# Side-chain swaps in an antibody Fv against a Hexamita inflata calcium-binding domain

The target was a calcium-binding domain from Hexamita inflata.

Target sequence: MPKYSIEQFENMFKEADVNKDHKISLPEIISYLLSKSMKVNEDRTKKYFAMFDKDQSQYLDIKEWVRLMEVLYGDE

Starting Fv, numbered sequentially along each chain: VH: QVQLQESGPGLVKPSQTLSLTCSFSGFSLSTETVAVGWIRQPSGKGLEWLAHIYYDDRANYNPSLKSRLTISKDTSKNQVSLKITSVTAADTAVYFCARLATPLKIFDSWGQGTLVTVSS VL: DIQMTQSTSSLSASVGDRVTITCRASQSSGFRVNWYQQKPGKAVKLLIYWADFLSSGVPSRFSGSGSGTDYTLTISSLQQEDFATYFCQQRQNGVRTFGQGTKLEIK

The two are predicted to dock like this:
Amino acid sequence: MPKYSIEQFENMFKEADVNKDHKISLPEIISYLLSKSMKVNEDRTKKYFAMFDKDQSQYLDIKEWVRLMEVLYGDE
Amino acid sequence: QVQLQESGPGLVKPSQTLSLTCSFSGFSLSTETVAVGWIRQPSGKGLEWLAHIYYDDRANYNPSLKSRLTISKDTSKNQVSLKITSVTAADTAVYFCARLATPLKIFDSWGQGTLVTVSS
Amino acid sequence: DIQMTQSTSSLSASVGDRVTITCRASQSSGFRVNWYQQKPGKAVKLLIYWADFLSSGVPSRFSGSGSGTDYTLTISSLQQEDFATYFCQQRQNGVRTFGQGTKLEIK
Repeated sequence: MPKYSIEQFENMFKEADVNKDHKISLPEIISYLLSKSMKVNEDRTKKYFAMFDKDQSQYLDIKEWVRLMEVLYGDE
Repeated sequence: QVQLQESGPGLVKPSQTLSLTCSFSGFSLSTETVAVGWIRQPSGKGLEWLAHIYYDDRANYNPSLKSRLTISKDTSKNQVSLKITSVTAADTAVYFCARLATPLKIFDSWGQGTLVTVSS
Repeated sequence: DIQMTQSTSSLSASVGDRVTITCRASQSSGFRVNWYQQKPGKAVKLLIYWADFLSSGVPSRFSGSGSGTDYTLTISSLQQEDFATYFCQQRQNGVRTFGQGTKLEIK
């Protein structure tokens, strides 16, 4: 069963985007996930961050974030 | 190099149990967090997912067929098996096994398929 | 369960054409859509995953797009080896559903 909805992942992005620039870096993602007491595999997170960062900007927008979160915490 | 190969009986009579085995190489369920699954294709028709089983024995089944399906693994032999009970002509199909890679949850390697015909 | 509908069962095209194959989910699938290529006598090949990511070794003329309920596979300049049947596939709650397939034929 899914633990999170797409809308919940979107709300998490808005919460994690503290400076409201509509993008989030890998360090910000890891810090946010740890602050929520979520289980974090840093190597896996880094790998899929790089994959979903299609323009190699070192940031994810909300759509890329949702894909990352679905990979890491989404349903089967 | 990942490879999967299906084996089955070729011909099965109606009401009997169909047993299929997927033998694979190039990965192991003992060392990798993947699953192996079964997909079938009746002649001239589309693909239908049946079931998959993960390295840790978790399994998912197609809800419309769940009462007739059993998937199991033998990790030491690199094999995954599927049984389908009470077969009818509707179960005539080419049966594929495939690796379900995680965490992307994609069928990234497929076998060539084996034809099973249900006929008197 | 989510159903995947490929409204076009067969499509005729010529080498060099731009081809678009569509797939509709009965409800939003959250980018959990893949595309597969099937040729007679060959193993099924993963082309596109997570709506728009190219699988390793797939030529760049293939692309995917879509969100919500509507997804497309595009071949920007059709090659002789691209004549095949294409299936979309989604997952939700552990369940996988394929579209009916679209057969791409030589015109």

Every structure here was modeled, and every verdict on binding is a prediction from those models rather than a measurement.

## Light G94R

Light G94, in CDR-L3, only grazed target E76. The candidate with G94R was predicted to match the starting design. The arginine formed a salt bridge with target E76, and its backbone hydrogen-bonded to D75. Perhaps the cost of ordering and desolvating a long side chain cancelled those gains. Glycine stayed.

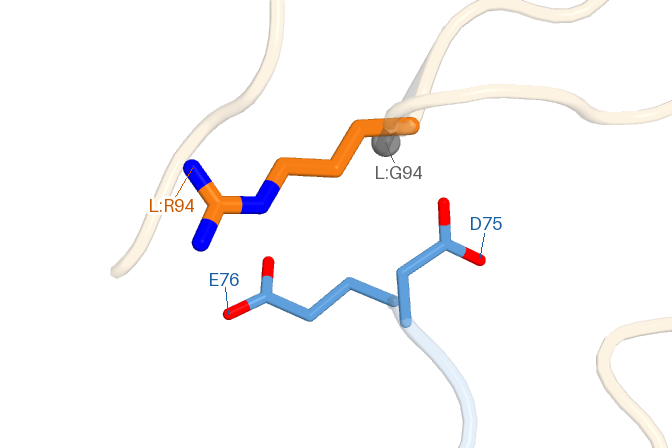
Light G94R beside target D75 and E76, with the old residue in gray, the new one in orange and target residues in blue. In every panel, a dashed line is a polar contact in that particular model; only those that persist from model to model count as bonds in the text.

## Light G30S

The next swap put serine at light G30, a CDR-L1 residue that brushed target I6. Predicted affinity was maintained. The serine rested against target E70, apparently to little effect, and the starting design remained the incumbent.

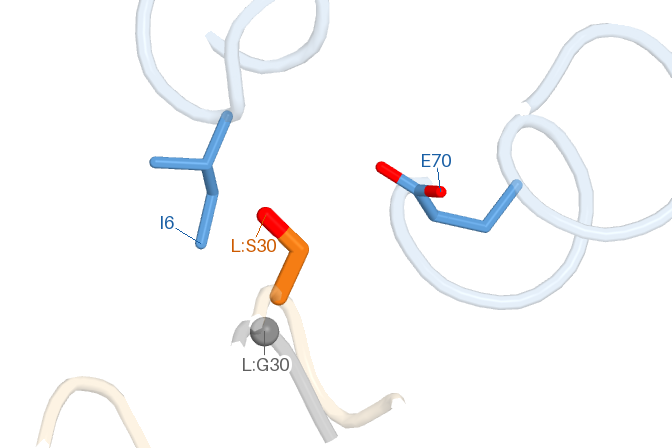
Light G30S with target I6 and E70.

## Light R32K

Light R32, also in CDR-L1, made salt bridges with target E70 and D75. Modeling suggested that with R32K the Fv gained a great deal of affinity. Lysine kept both bridges and packed against E70 as well. Elsewhere, heavy L104 reached target V71, heavy K105 hydrogen-bonded to the target backbone at D75, and the light W50 backbone bonded to target R67. Since the charge was unchanged, the likely advantage was fit, with the smaller cation letting neighboring loops settle. This candidate became the incumbent.

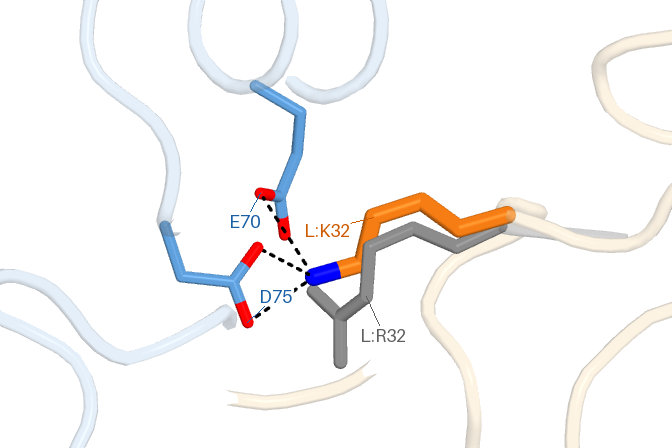
Light R32K with target E70 and D75.

## Heavy L104E

Heavy L104, in CDR-H3, lay against target Y48 and V71. Here a swap to glutamate lowered predicted binding. The new side chain contacted target M51 instead, while light Y49 lost M51 and light W50 shifted from target E70 to M51 and F52. A carboxylate is costly to strip of water, and this nonpolar patch probably offered little in return. Leucine was kept.

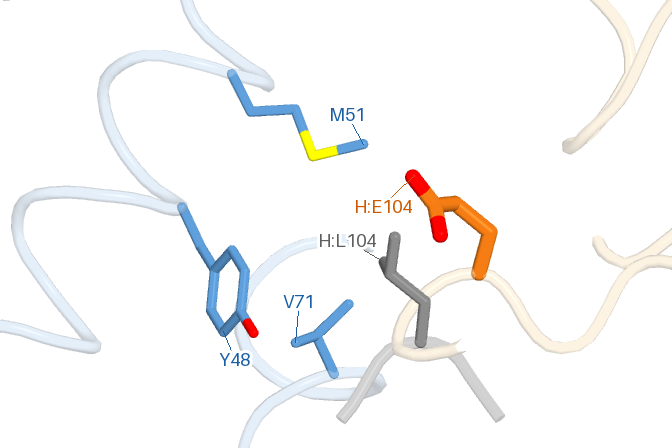
Heavy L104E with target Y48, M51 and V71.

## Light Q92Y

Light Q92, in CDR-L3, made only glancing contact with target D75. The Fv with Q92Y was computed to bind about as well as the incumbent. Tyrosine engaged D75 no more closely, which suggested that this side chain contributed little. Light K32 lost its packing on target E70, and light R91 its hydrogen bond to the target D75 backbone, without evident cost. The swap was not kept.

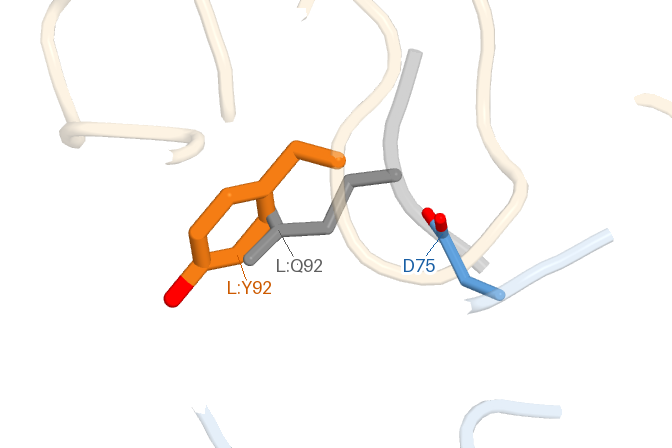
Light Q92Y with target D75.

## Light Y49T

Threonine next replaced light Y49, a framework residue that leaned on target M51. Predicted affinity worsened. Threonine made no lasting contact with the target, presumably being too short to reach the methionine. New contacts appeared at target K63 and R67, but light K32 lost its bridge to target D75 and heavy L104 left target V71. Tyrosine stayed.

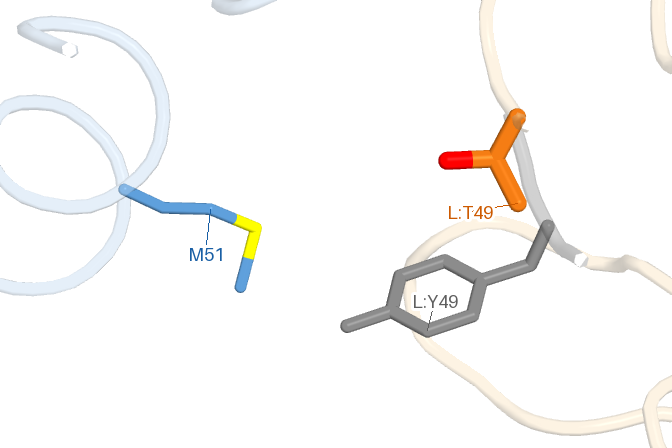
Light Y49T with target M51.

## Heavy L104V

Heavy L104, still against target Y48 and V71, was shortened to valine. Modeling suggested that the Fv retained its affinity. Valine only skimmed target M51, and light F31 picked up target I6, V66 and E70, possibly offsetting losses elsewhere. That a smaller aliphatic residue was tolerated pointed to charge, more than lost packing, as the trouble with glutamate. The incumbent stood.

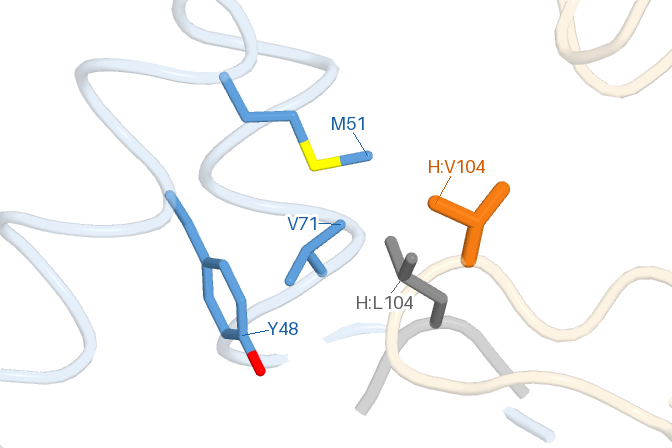
Heavy L104V with target Y48, M51 and V71.

## Heavy N60Y

Heavy N60, in CDR-H2, hydrogen-bonded to E76, the target's C-terminal residue. Here tyrosine raised predicted binding. The ring packed against E76 in place of the hydrogen bond, heavy H52 also closed on that glutamate, and heavy K105 gained a salt bridge to it. The larger side chain may have helped seat the acidic terminus next to the lysine. Heavy N60Y was carried forward alongside light R32K.

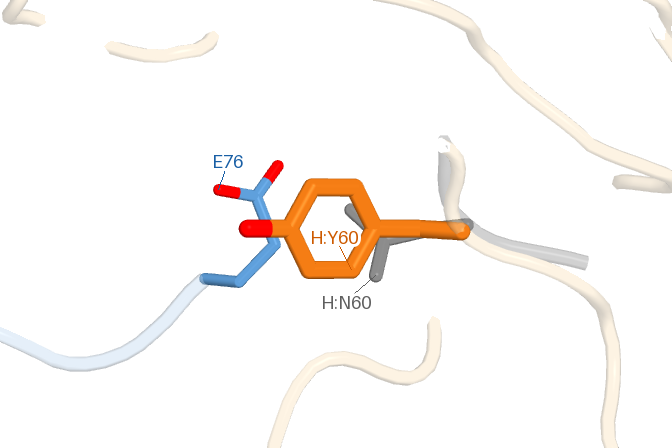
Heavy N60Y with target E76.

## Light K32R

Light K32 lay along target E70 and paired with both E70 and D75. The candidate with arginine restored was predicted to underperform the incumbent. Arginine made the same contacts, but heavy H52 came off target E76 and light N93 lost its backbone hydrogen bond to target D75. Again the bulkier guanidinium seemed to hinder the fit of its neighbors, and lysine was retained.

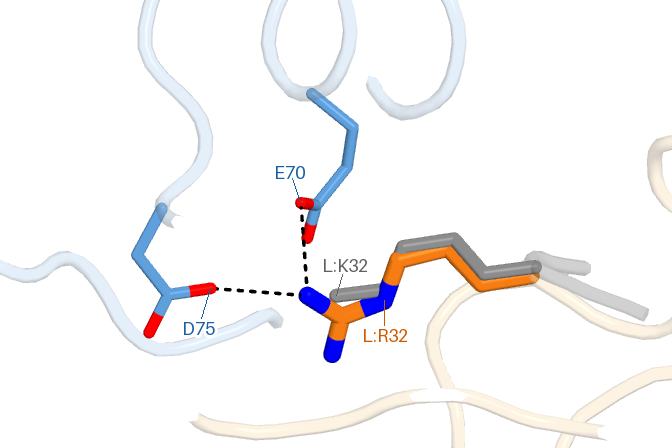
Light K32R with target E70 and D75.

## Heavy Y60W

Heavy Y60, resting on target E76, was enlarged to tryptophan. Computed affinity held steady. The indole packed on the same residue, and light R91 added a hydrogen bond to the target backbone there. Either aromatic face apparently sufficed, so tyrosine stayed.

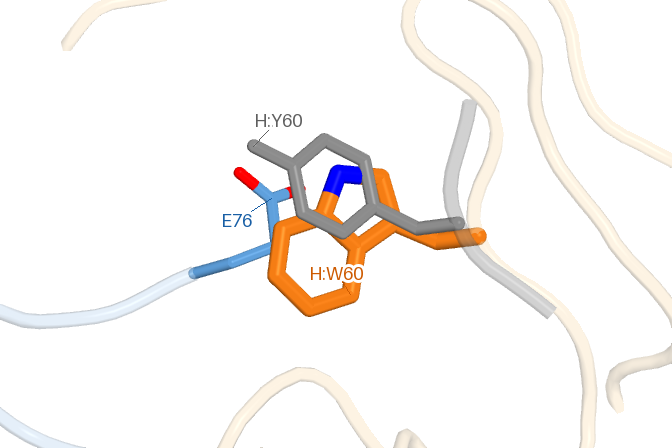
Heavy Y60W with target E76.

## Light F53V

Light F53, in CDR-L2, covered target M51, F52 and K54. Modeling suggested that with F53V the Fv lost affinity. Valine still reached M51 and F52 but not K54, and heavy H52's packing and heavy K105's salt bridge at target E76 both disappeared. Valine was probably too small to span the patch, and the swap was dropped.

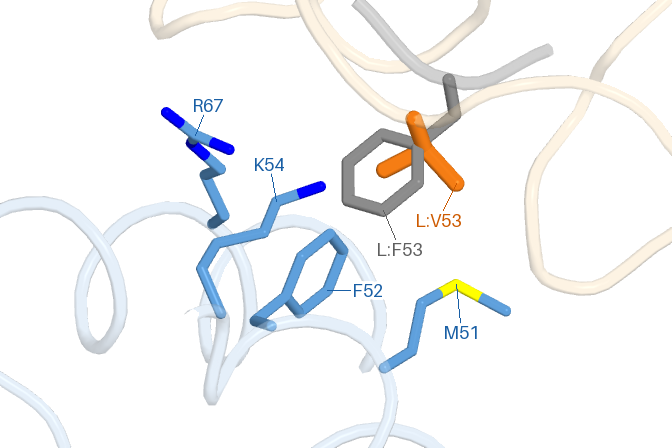
Light F53V with target M51, F52, K54 and R67.

## Light F31D

Light F31, in CDR-L1, sat against target R67. Here aspartate raised the expected binding. It preserved the packing and added a salt bridge to R67, and that charge pairing was the likeliest source of the gain. Light W50 now packed against target F52 and R67, although its backbone bond to R67 was gone, and the light D52 backbone bonded to target K54. Heavy L104 lost target V71. Light F31D joined the incumbent.

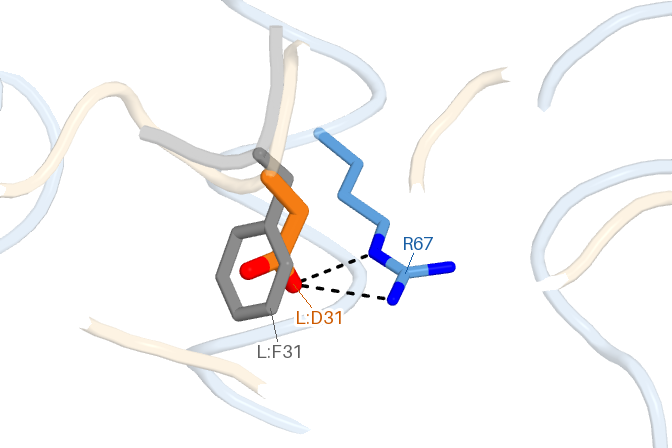
Light F31D with target R67.

## Light F53Y

Light F53 still lay across target M51, F52 and K54. The Fv with F53Y, which added just a hydroxyl, was predicted to bind less well than the incumbent. Tyrosine kept that packing and hydrogen-bonded to the M51 backbone, while light R96 lost its bond to the target E76 backbone. Burying the hydroxyl may have cost more than it returned, but the contacts gave no clear explanation. Phenylalanine stayed.

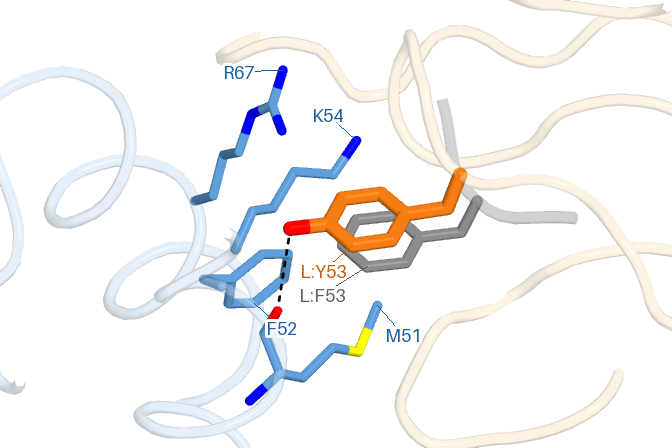
Light F53Y with target M51, F52, K54 and R67.

## Light S29A

Light S29, a CDR-L1 residue in marginal contact with target I6 and E70, was trimmed to alanine. Predicted affinity fell. Alanine had no persistent target contact. Light R91 and R96 gained contacts at target E76, but heavy K105 lost its bridge there and light W50 left target F52. Serine may have mattered indirectly, by supporting the loop's shape, and it was kept.

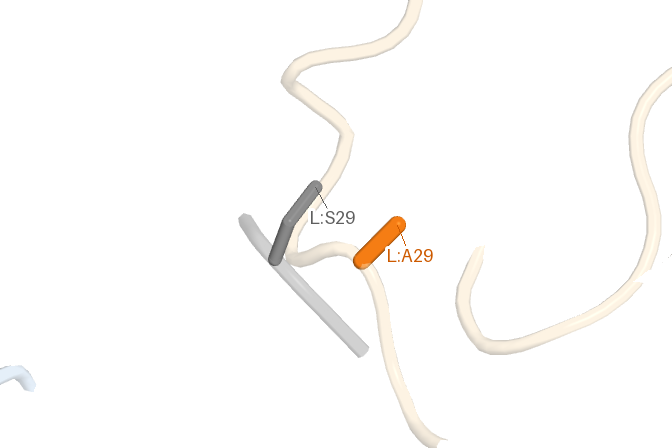
Light S29A, with the old binder superposed on the new pose and no target residue near enough to draw.

## Light S29T

The same serine, at the fringe of target I6 and E70, was then swapped for threonine. Modeling suggested that the Fv lost affinity. Threonine just brushed I6 and nothing changed elsewhere, so the contacts did not explain the loss. Taken with alanine, this hinted that the site needed both a hydroxyl and a small, unbranched side chain. The incumbent was unchanged.

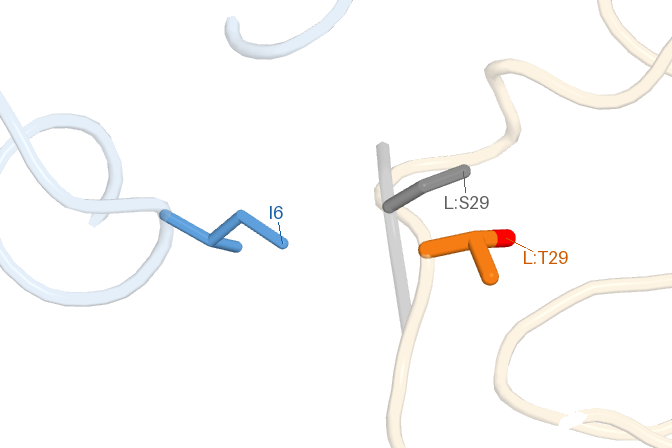
Light S29T with target I6.

## Heavy L104Y

In the incumbent, heavy L104 now contacted target Y48 and M51. Here tyrosine lowered modeled binding. It touched the same residues, but light Y49 lost target M51, as it had with glutamate at heavy 104. The ring plausibly crowded a site that accommodated leucine or valine. Leucine remained.

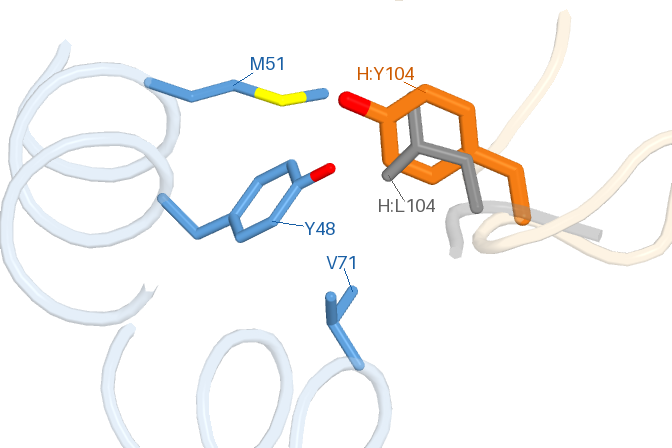
Heavy L104Y with target Y48, M51 and V71.

## Light D31R

Light D31 packed against target R67 and formed a salt bridge with it. The candidate with D31R, a charge reversal, was predicted to fall far short of the incumbent. Arginine left R67, probably repelled, and instead contacted target I6 and paired with E10. Despite new contacts from light R91, packing was lost between light K32 and target E70, light W50 and target F52, and heavy H52 and target E76. Aspartate stayed.

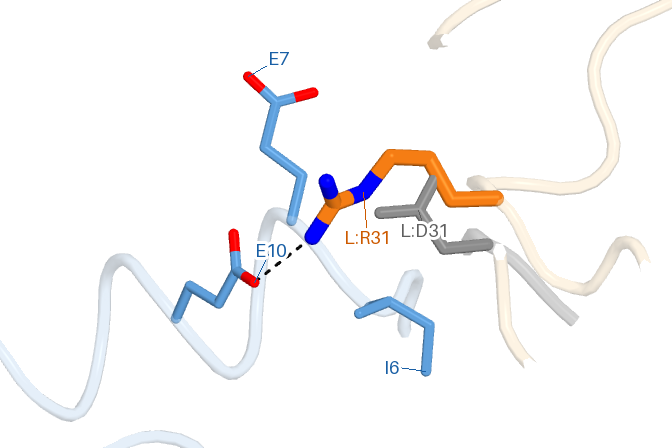
Light D31R with target I6, E7 and E10, the old binder superposed on the new pose.

## Light R32K, heavy N60Y and light F31D together

The best design carried these three swaps and was predicted to bind far better than the starting Fv, with a confidently modeled interface.

Final Fv: VH: QVQLQESGPGLVKPSQTLSLTCSFSGFSLSTETVAVGWIRQPSGKGLEWLAHIYYDDRAYYNPSLKSRLTISKDTSKNQVSLKITSVTAADTAVYFCARLATPLKIFDSWGQGTLVTVSS VL: DIQMTQSTSSLSASVGDRVTITCRASQSSGDKVNWYQQKPGKAVKLLIYWADFLSSGVPSRFSGSGSGTDYTLTISSLQQEDFATYFCQQRQNGVRTFGQGTKLEIK

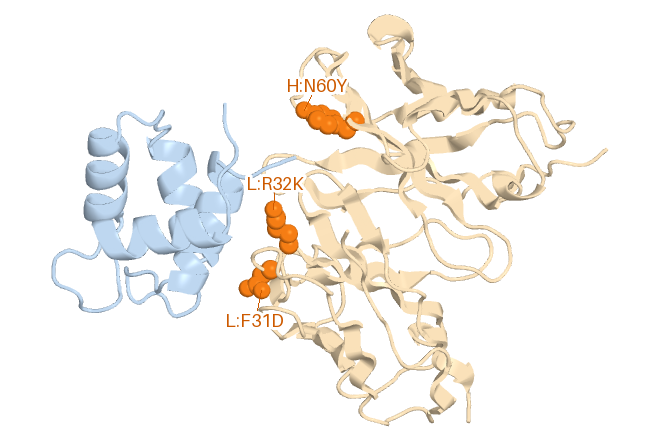
The whole final complex, with the target in pale blue, the binder in pale orange and the side chains changed from the start as orange spheres.

Against this target, the predictions favored compact, complementary charges in CDR-L1: aspartate at light 31 for target R67, and lysine rather than arginine at light 32 for target E70 and D75. Nearby, light D52 paired with target K54 and R67. At the target's terminal E76 they favored an aromatic residue at heavy 60, either tyrosine or tryptophan, in a pocket that included heavy H52, Y54 and K105 and light R91 and R96.

The target's nonpolar surface of Y48, M51, F52 and V71 was covered by heavy P103 and L104 and light Y49, W50 and F53. There the models preferred leucine or valine at heavy 104, tyrosine at light 49 and phenylalanine at light 53. They disfavored glutamate or tyrosine at heavy 104, shrinking light Y49 or F53, adding a hydroxyl to light F53, replacing light S29 with alanine or threonine and, most strongly, putting arginine at light 31. An extra salt bridge or hydrogen bond did not by itself ensure better predicted binding, and each gain came with new contacts from other binder residues too.